The starting design was a 113-residue nanobody (VHH) modelled against a helical surface of prefoldin subunit beta from a Candidatus Woesearchaeota archaeon. All structures and outcomes here came from computational prediction, and none was measured in the laboratory. Numbering is sequential along each chain and follows no antibody scheme.

Target: MDNVDKETKSKISRLQILEQRINSFILQKQTFQTQLLETENALGEIENSSETYKIVGNIMVSTEKNDLKNELTSKKDVLKLKVKNIEKEENKMREEANVLQKEVLSKIGK

Starting design: QVQLQESGGGLVQAGGSLRLSCAASGNSFSRKLMGWYRQAPGKEREFVAAILKDGDTNYADSVKGRFTISRDNAKNTVYLQMNSLKPEDTAVYYCASLLNGYWGQGTQVTVSS

The two are predicted to dock like this:
Amino acid sequence: MDNVDKETKSKISRLQILEQRINSFILQKQTFQTQLLETENALGEIENSSETYKIVGNIMVSTEKNDLKNELTSKKDVLKLKVKNIEKEENKMREEANVLQKEVLSKIGK
Amino acid sequence: QVQLQESGGGLVQAGGSLRLSCAASGNSFSRKLMGWYRQAPGKEREFVAAILKDGDTNYADSVKGRFTISRDNAKNTVYLQMNSLKPEDTAVYYCASLLNGYWGQGTQVTVSS
Repeated sequence: MDNVDKETKSKISRLQILEQRINSFILQKQTFQTQLLETENALGEIENSSETYKIVGNIMVSTEKNDLKNELTSKKDVLKLKVKNIEKEENKMREEANVLQKEVLSKIGK
Repeated sequence: QVQLQESGGGLVQAGGSLRLSCAASGNSFSRKLMGWYRQAPGKEREFVAAILKDGDTNYADSVKGRFTISRDNAKNTVYLQMNSLKPEDTAVYYCASLLNGYWGQGTQVTVSS
């Protein structure tokens, strides 16, 4: 930007990078949240089913109810962890962005 | 993409007051750090004031205590309240989106003695 020094320009560039990464994590989080909802719905439907199936490749195969329940519970727990980790990384980046923008504010015009 | 439109400039006697407005469009990142610059004839554009989305501000020493920058995030508008105006405050005042380097077209402020 016009008469800002090189250090301030670097901070502005870092802020732009952080914004892009935060937006990418938001999209990734939405994907995992959708998968989590689908997994939770499937677990709910299993409780009312007498027969259960899963897809392996392009083929639907019969599966034991408790095995499928264990598999989906494991998938649910992994998805919850993925969402939690993304939220943690998102928060770290937002805090770095807050620090950087206050530094830019303090140096602008000096 | 940011569009900036200044208003509120004019002619005022020394000691008077004016309030400038800047309507800002664009994404949330573009509006995070907004500011006012001014340029008098034959001089370089100089910093006046800046404000973050959270309300933190910074001012040039020449305007501290006389000018107040503020913002209304619901209206996407930034304001510069200019009190105790002096002839040396005469300039074209520009609204800026400082993280993206975008500028408005400017509004003239003329302070007569």

The binder lay across two helical stretches. On the first, its F29 (CDR1) packed against target L15, Q16 and E19, while its L99 (CDR3) met target I12 and L15 and made a backbone hydrogen bond to Q16. On the second, binder L33, F47, L52, N58 and L98 covered a largely nonpolar strip formed by target V104, L105, I108 and G109. Binder D54 and D56 (CDR2) formed salt bridges with target K102. Each step below changed only the binder and was compared with the working design, the best obtained up to that point.

After S28→T, R31→F and K32→F in CDR1, the binder was predicted to bind more loosely. S28 and R31 had made no steady contact, and K32 had only grazed target E19 and Q101. The variant could not be placed with confidence, and those sparse contacts did not explain why. The starting design was retained.

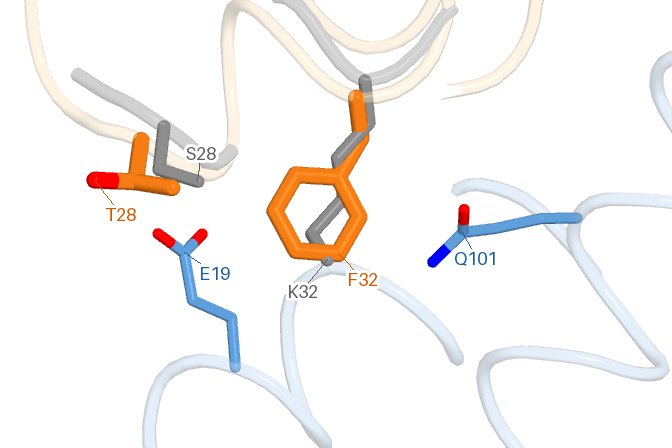
K32→F and S28→T near target E19 and Q101, with old side chains gray, new ones orange and target residues blue. Throughout, dashed lines are the polar contacts of just the one model drawn; only those that persist from model to model count as bonds in the text.

The variant with L33→D, L52→W, N100→H and G101→A behaved in the model as a severely compromised binder and was discarded. No reliable pose emerged. L33 had packed on target V104, L105 and I108, an unfavorable setting for a carboxylate, and tryptophan may have crowded the space L52 filled against target Q101, K102 and L105. The CDR3 residues N100 and G101 had been peripheral.

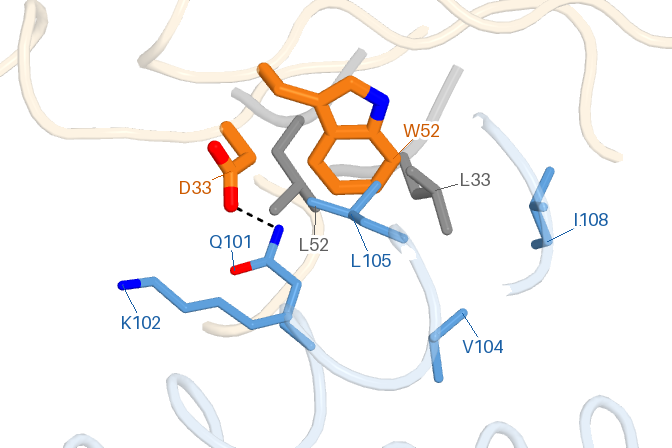
L52→W and L33→D with target Q101, K102, V104, L105 and I108.

Together, F29→L, L33→K and L52→P greatly weakened predicted affinity, leaving no credible pose, and were dropped. Lysine brought a charge to the nonpolar strip, while the other changes shrank side chains that had packed on each helix. Any of these could have contributed.

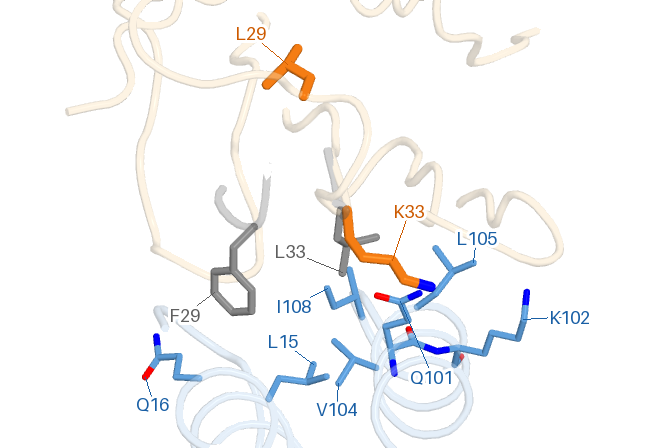
L33→K and F29→L, laid onto the earlier pose, with target L15, Q16, V104, L105 and I108 among the residues drawn.

After K32→N, N58→L and G101→S, the binder was expected to bind far more loosely, and the set was rejected. The model found no dependable arrangement. Of the three residues, only N58 in CDR2 had been well engaged, packing on target L105 and hydrogen bonding to its backbone. A leucine side chain cannot make that bond.

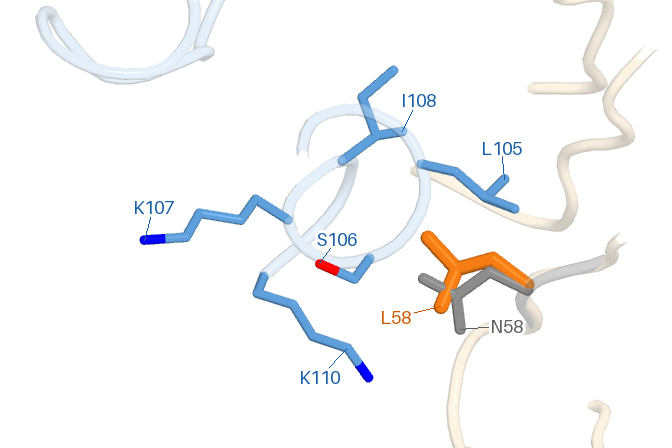
N58→L, laid onto the earlier pose, with target L105, S106, K107, I108 and K110.

The variant carrying S30→G, K32→F, D56→T and N58→A was modelled as a much poorer binder, with an uncertain pose, and was not kept. It gave up both the D56 charge facing target K102 and the N58 amide at target L105. Glycine at the previously noncontacting position 30 may also have loosened CDR1.

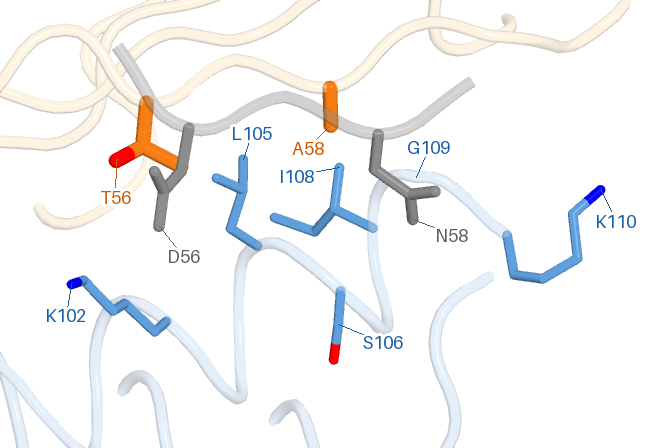
N58→A and D56→T with target K102, L105, S106, I108, G109 and K110.

The CDR2 changes D54→L, D56→N and T57→R sharply reduced predicted affinity and were set aside. No pose was well supported. Both carboxylates paired with target K102 were gone, and arginine replaced a threonine that had brushed target L105. A loop turned from acidic to basic plausibly suited the target lysine poorly.

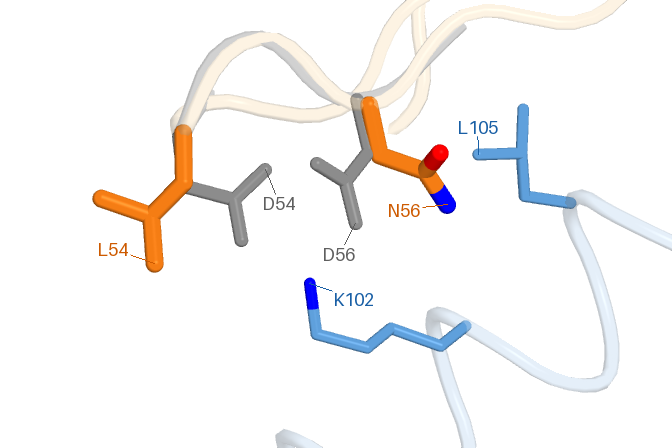
D54→L and D56→N, laid onto the earlier pose, with target K102 and L105.

After S28→T, R31→F and L98→F, the binder was predicted to bind more tightly, and this became the working design. In CDR3, F98 packed on target I108 as leucine had, perhaps offering it a broader nonpolar face. T28 lightly touched target E19, and F31 had no steady partner. The same two CDR1 changes had fared worse in the first step, so the difference lay in adding F98, keeping K32, or both. Binder K32 now formed a salt bridge with target E19.

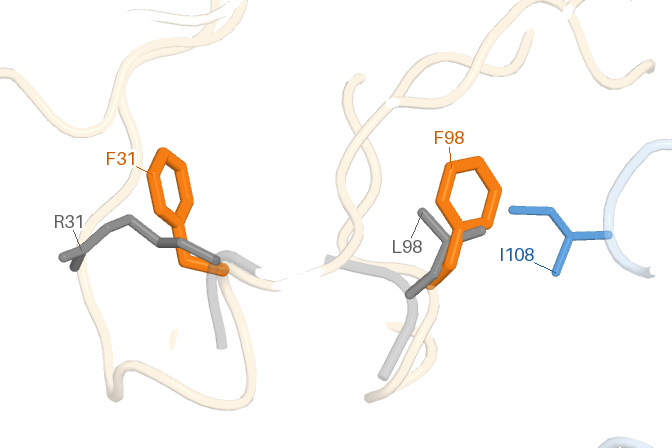
L98→F and R31→F, shown with target I108.

The variant with L52→Y, D54→V, D56→E and L99→Y scored as a far weaker predicted binder and was abandoned. Its position on the target was unresolved. Bulky tyrosines replaced leucines that had packed on target Q101, K102 and L105 and on target I12 and L15. The pairing with target K102 was probably disturbed too, since one acid was removed and the other lengthened.

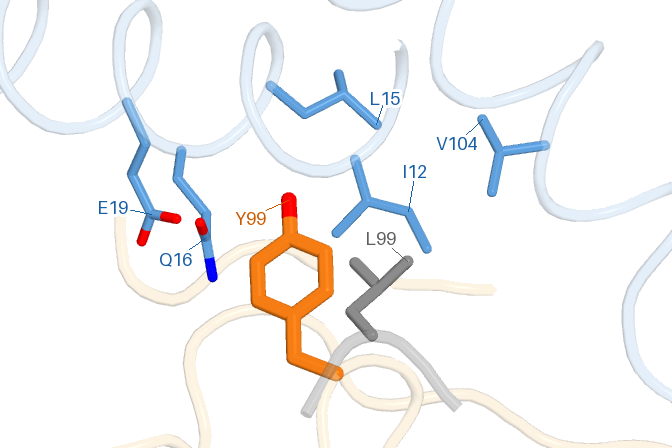
L99→Y with target I12, L15, Q16, E19 and V104.

The pair K32→F and N100→L lowered predicted affinity, so the working design stood. F32 exchanged the salt bridge with target E19 for packing on target Q101, while L100, where asparagine had been free, only skimmed target Q16 and E19. Binder L99 regained its backbone bond to target Q16, but F29 lost its packing on target L15 and Q16. The new contacts apparently did not repay the losses.

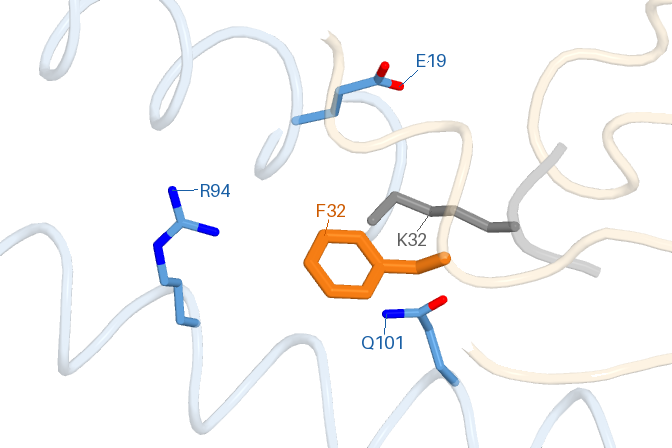
K32→F with target E19, R94 and Q101.

After K32→F, L99→N and N100→L, the binder was expected to bind much more loosely, and the changes were not adopted. No convincing pose remained. This variant differed from the preceding one only by L99→N, suggesting that in this background the leucine's packing on target I12 and L15 was hard to spare.

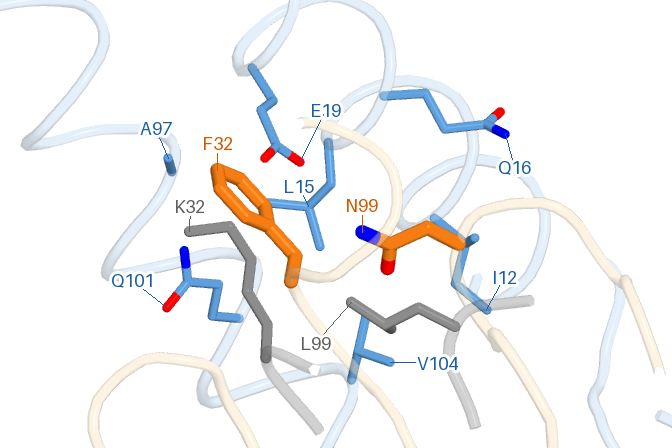
L99→N and K32→F with target residues including I12, L15, Q16, E19 and Q101.

The variant combining L33→W, L52→R and D56→Y behaved as a badly impaired binder in the prediction, lacked a reliable pose and was discarded. Tryptophan may have been too large for the site at target V104, L105 and I108. Arginine also placed a positive charge near target K102 just as the D56 salt bridge was removed.

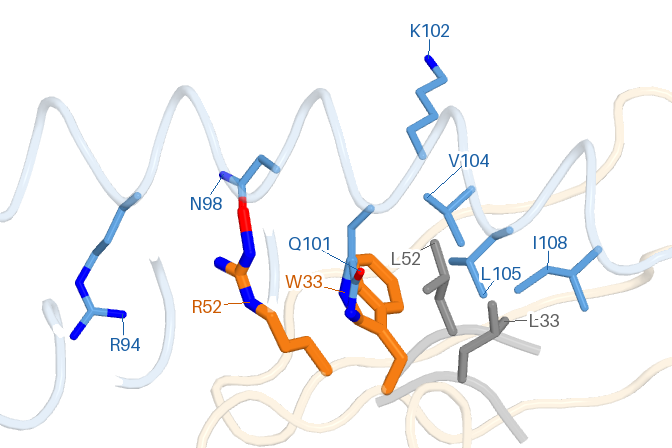
L33→W and L52→R with target residues including Q101, K102, V104, L105 and I108.

Introducing N58→T and L99→Y weakened predicted affinity, and neither change was retained. T58 packed on target L105 and G109 but lacked the hydrogen bond to the L105 backbone. Y99 kept the contacts with target I12 and L15. Elsewhere, binder W103 reached target M1, while L33 came away from target V104 and L105, suggesting a looser fit on the nonpolar strip.

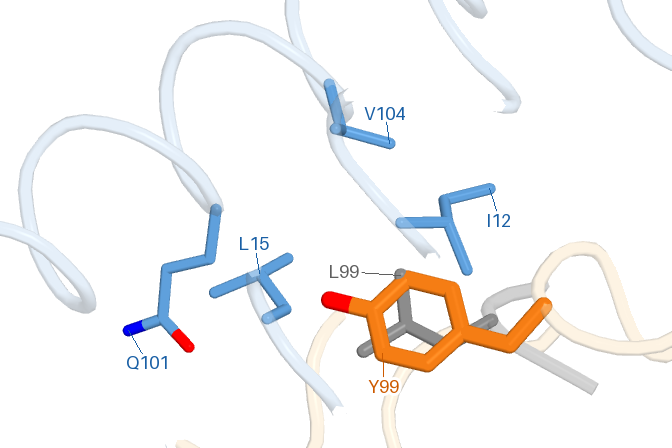
L99→Y with target I12, L15, Q101 and V104.

After F29→N and K32→Y, modelled binding was far looser, with no trustworthy pose, and the pair was rejected. The changes removed the ring lying on target L15, Q16 and E19 along with the charge paired to E19. This probably left CDR1 with little hold on that helix.

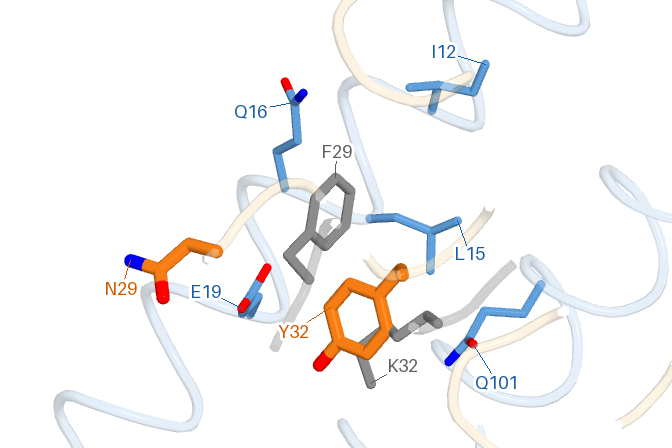
F29→N and K32→Y with target I12, L15, Q16, E19 and Q101.

The CDR2 variant with A50→D and L52→I was predicted to be a much weaker binder and was dropped. It could not be positioned reliably. A50 had sat just within reach of target L105 and I108, where an aspartate would likely be partly buried without a partner. Isoleucine kept position 52 nonpolar, but its branching may have altered the fit against target Q101, K102 and L105.

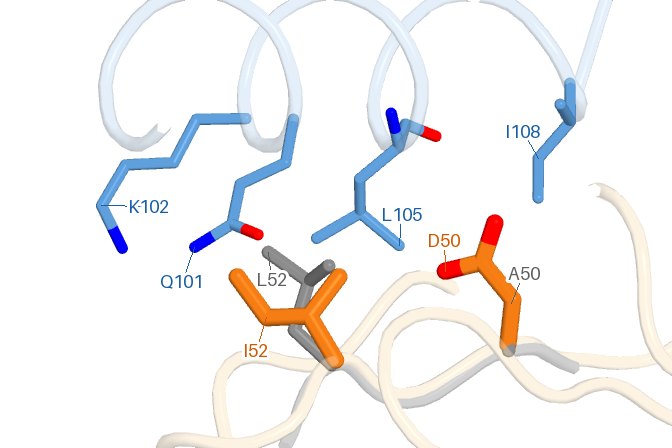
L52→I and A50→D, laid onto the earlier pose, with target Q101, K102, L105 and I108.

Together, L33→M, K53→P, D56→S and L99→N improved predicted affinity and were carried forward. The flexible M33 packed on target L15, Q101 and V104, spanning both helices but leaving L105 and I108. P53 met target Q101, where lysine had made no steady contact, and S56 lay against target K102 without a salt bridge. N99 traded packing on target I12 and L15 for a backbone bond to Q16.

CDR1 also rearranged. Binder F29 left target L15, Q16 and E19, while N27 hydrogen bonded to target N23 and T28 packed on target E19 and N23. This new arrangement may have made L99 dispensable, although no single change could be credited.

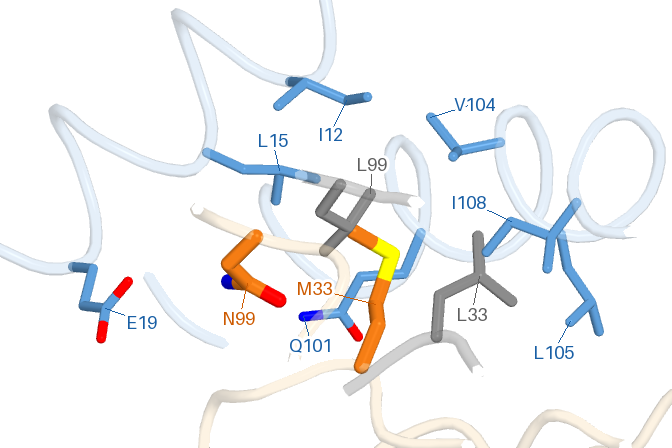
L33→M and L99→N with target I12, L15, E19, Q101, V104, L105 and I108.

After T28→M, D54→G and N100→D, the binder was expected to bind far more loosely, and the working design was kept. No pose was secure. By this point T28 had a hydrogen bond to target E19, and D54 had one to target N98 besides its salt bridge with K102. Neither replacement side chain could maintain these. D100, at a position grazing target Q16, may also have been repelled by target E19.

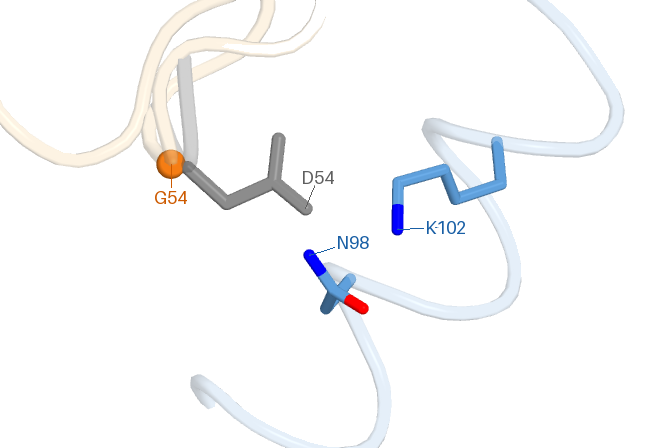
D54→G, laid onto the earlier pose, with target N98 and K102.

The variant with S30→K, L52→F, P53→R and S56→T was modelled as a severely compromised binder, without a dependable pose, and was discarded. S30 had hydrogen bonded to target R94, and the other three residues had packed around target Q101 and K102. New positive charges near both basic target residues could have been repulsive, and the ring at 52 may have been too bulky.

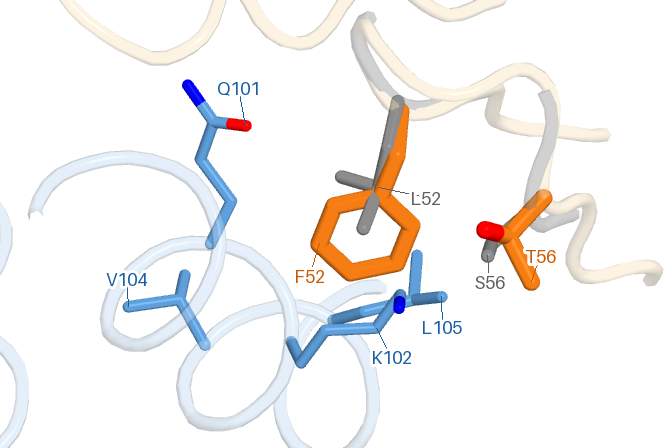
L52→F and S56→T, laid onto the earlier pose, with target Q101, K102, V104 and L105.

The set S30→A, S56→G, N99→M and N100→T reduced predicted affinity and was not kept. A30 lost the bond to target R94, and G56 lost contact with target K102. M99 packed on target L15, E19 and Q101 in place of the backbone bond to Q16, while T100 just reached target E19. Binder F31 moved from target L15, L18 and E19 to R94, and M33 gained contacts with target L105 and the Q101 side of the site through a backbone bond. The added packing seemingly failed to offset what was lost.

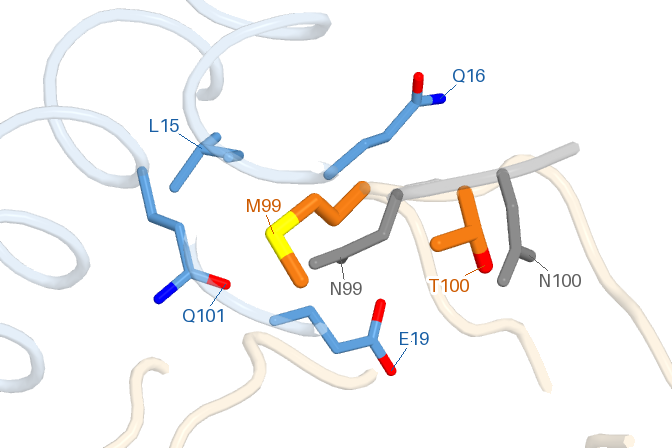
N99→M and N100→T with target L15, Q16, E19 and Q101.

After K32→F and N100→L, the binder was predicted to bind more tightly, and both changes were adopted. F32 gave up the salt bridge with target E19 but packed across both helices, on target L15, E19, I22 and Q101. L100 packed on target M1, whereas asparagine had only brushed Q16. Binder F31 left target L15 and L18 and gained I26, T28 reached target I22, and S30 now bonded to target R94 through a backbone interaction.

This same pair had lowered predicted affinity in step 9, and had done so sharply alongside N99 in step 10. The present variant differed from that of step 10 only by M33, P53 and S56, so one or more of these presumably allowed the new arrangement.

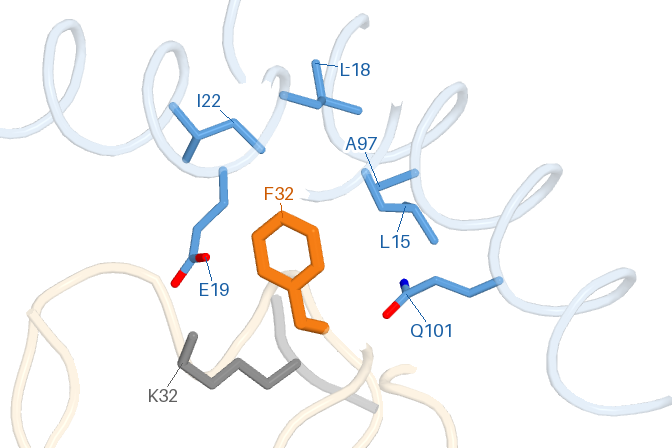
K32→F with target L15, L18, E19, I22, A97 and Q101.

This variant was the best overall. It ranked far above the start in the predictions, although its modelled interface was only moderately confident.

Final design: QVQLQESGGGLVQAGGSLRLSCAASGNTFSFFMMGWYRQAPGKEREFVAAILPDGSTNYADSVKGRFTISRDNAKNTVYLQMNSLKPEDTAVYYCASFNLGYWGQGTQVTVSS

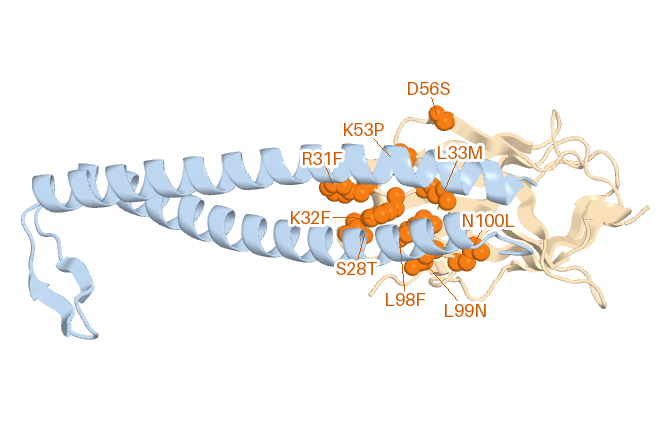
The final complex, with the target pale blue, the binder pale orange and side chains differing from the start as orange spheres.

For this target, the predictions favored nonpolar coverage of both helices with polar contacts at the edges. Aromatic binder residues carried much of the final interface: F31 on target I22, I26, E90 and R94, F32 between the helices, and F98, now on target L15, Q16 and E19. The strip at target V104, L105, I108 and G109 suited the medium-sized M33 and L52, supported by N58 and the framework rings Y37 and F47. The favored polar partners were binder D54 for target K102, N27 for target N23, and T28 and Y102 for target E19.

The predictions disfavored sets that put charge or tryptophan at binder position 33, added an acid at 50, placed basic residues near target R94 or K102, or replaced L52, D54 or N58. Because these changes always came with others, their individual costs remained uncertain. F32, N99 and L100 were favored as a group only in the company of M33, P53 and S56, so a side chain's predicted value depended on the loops around it.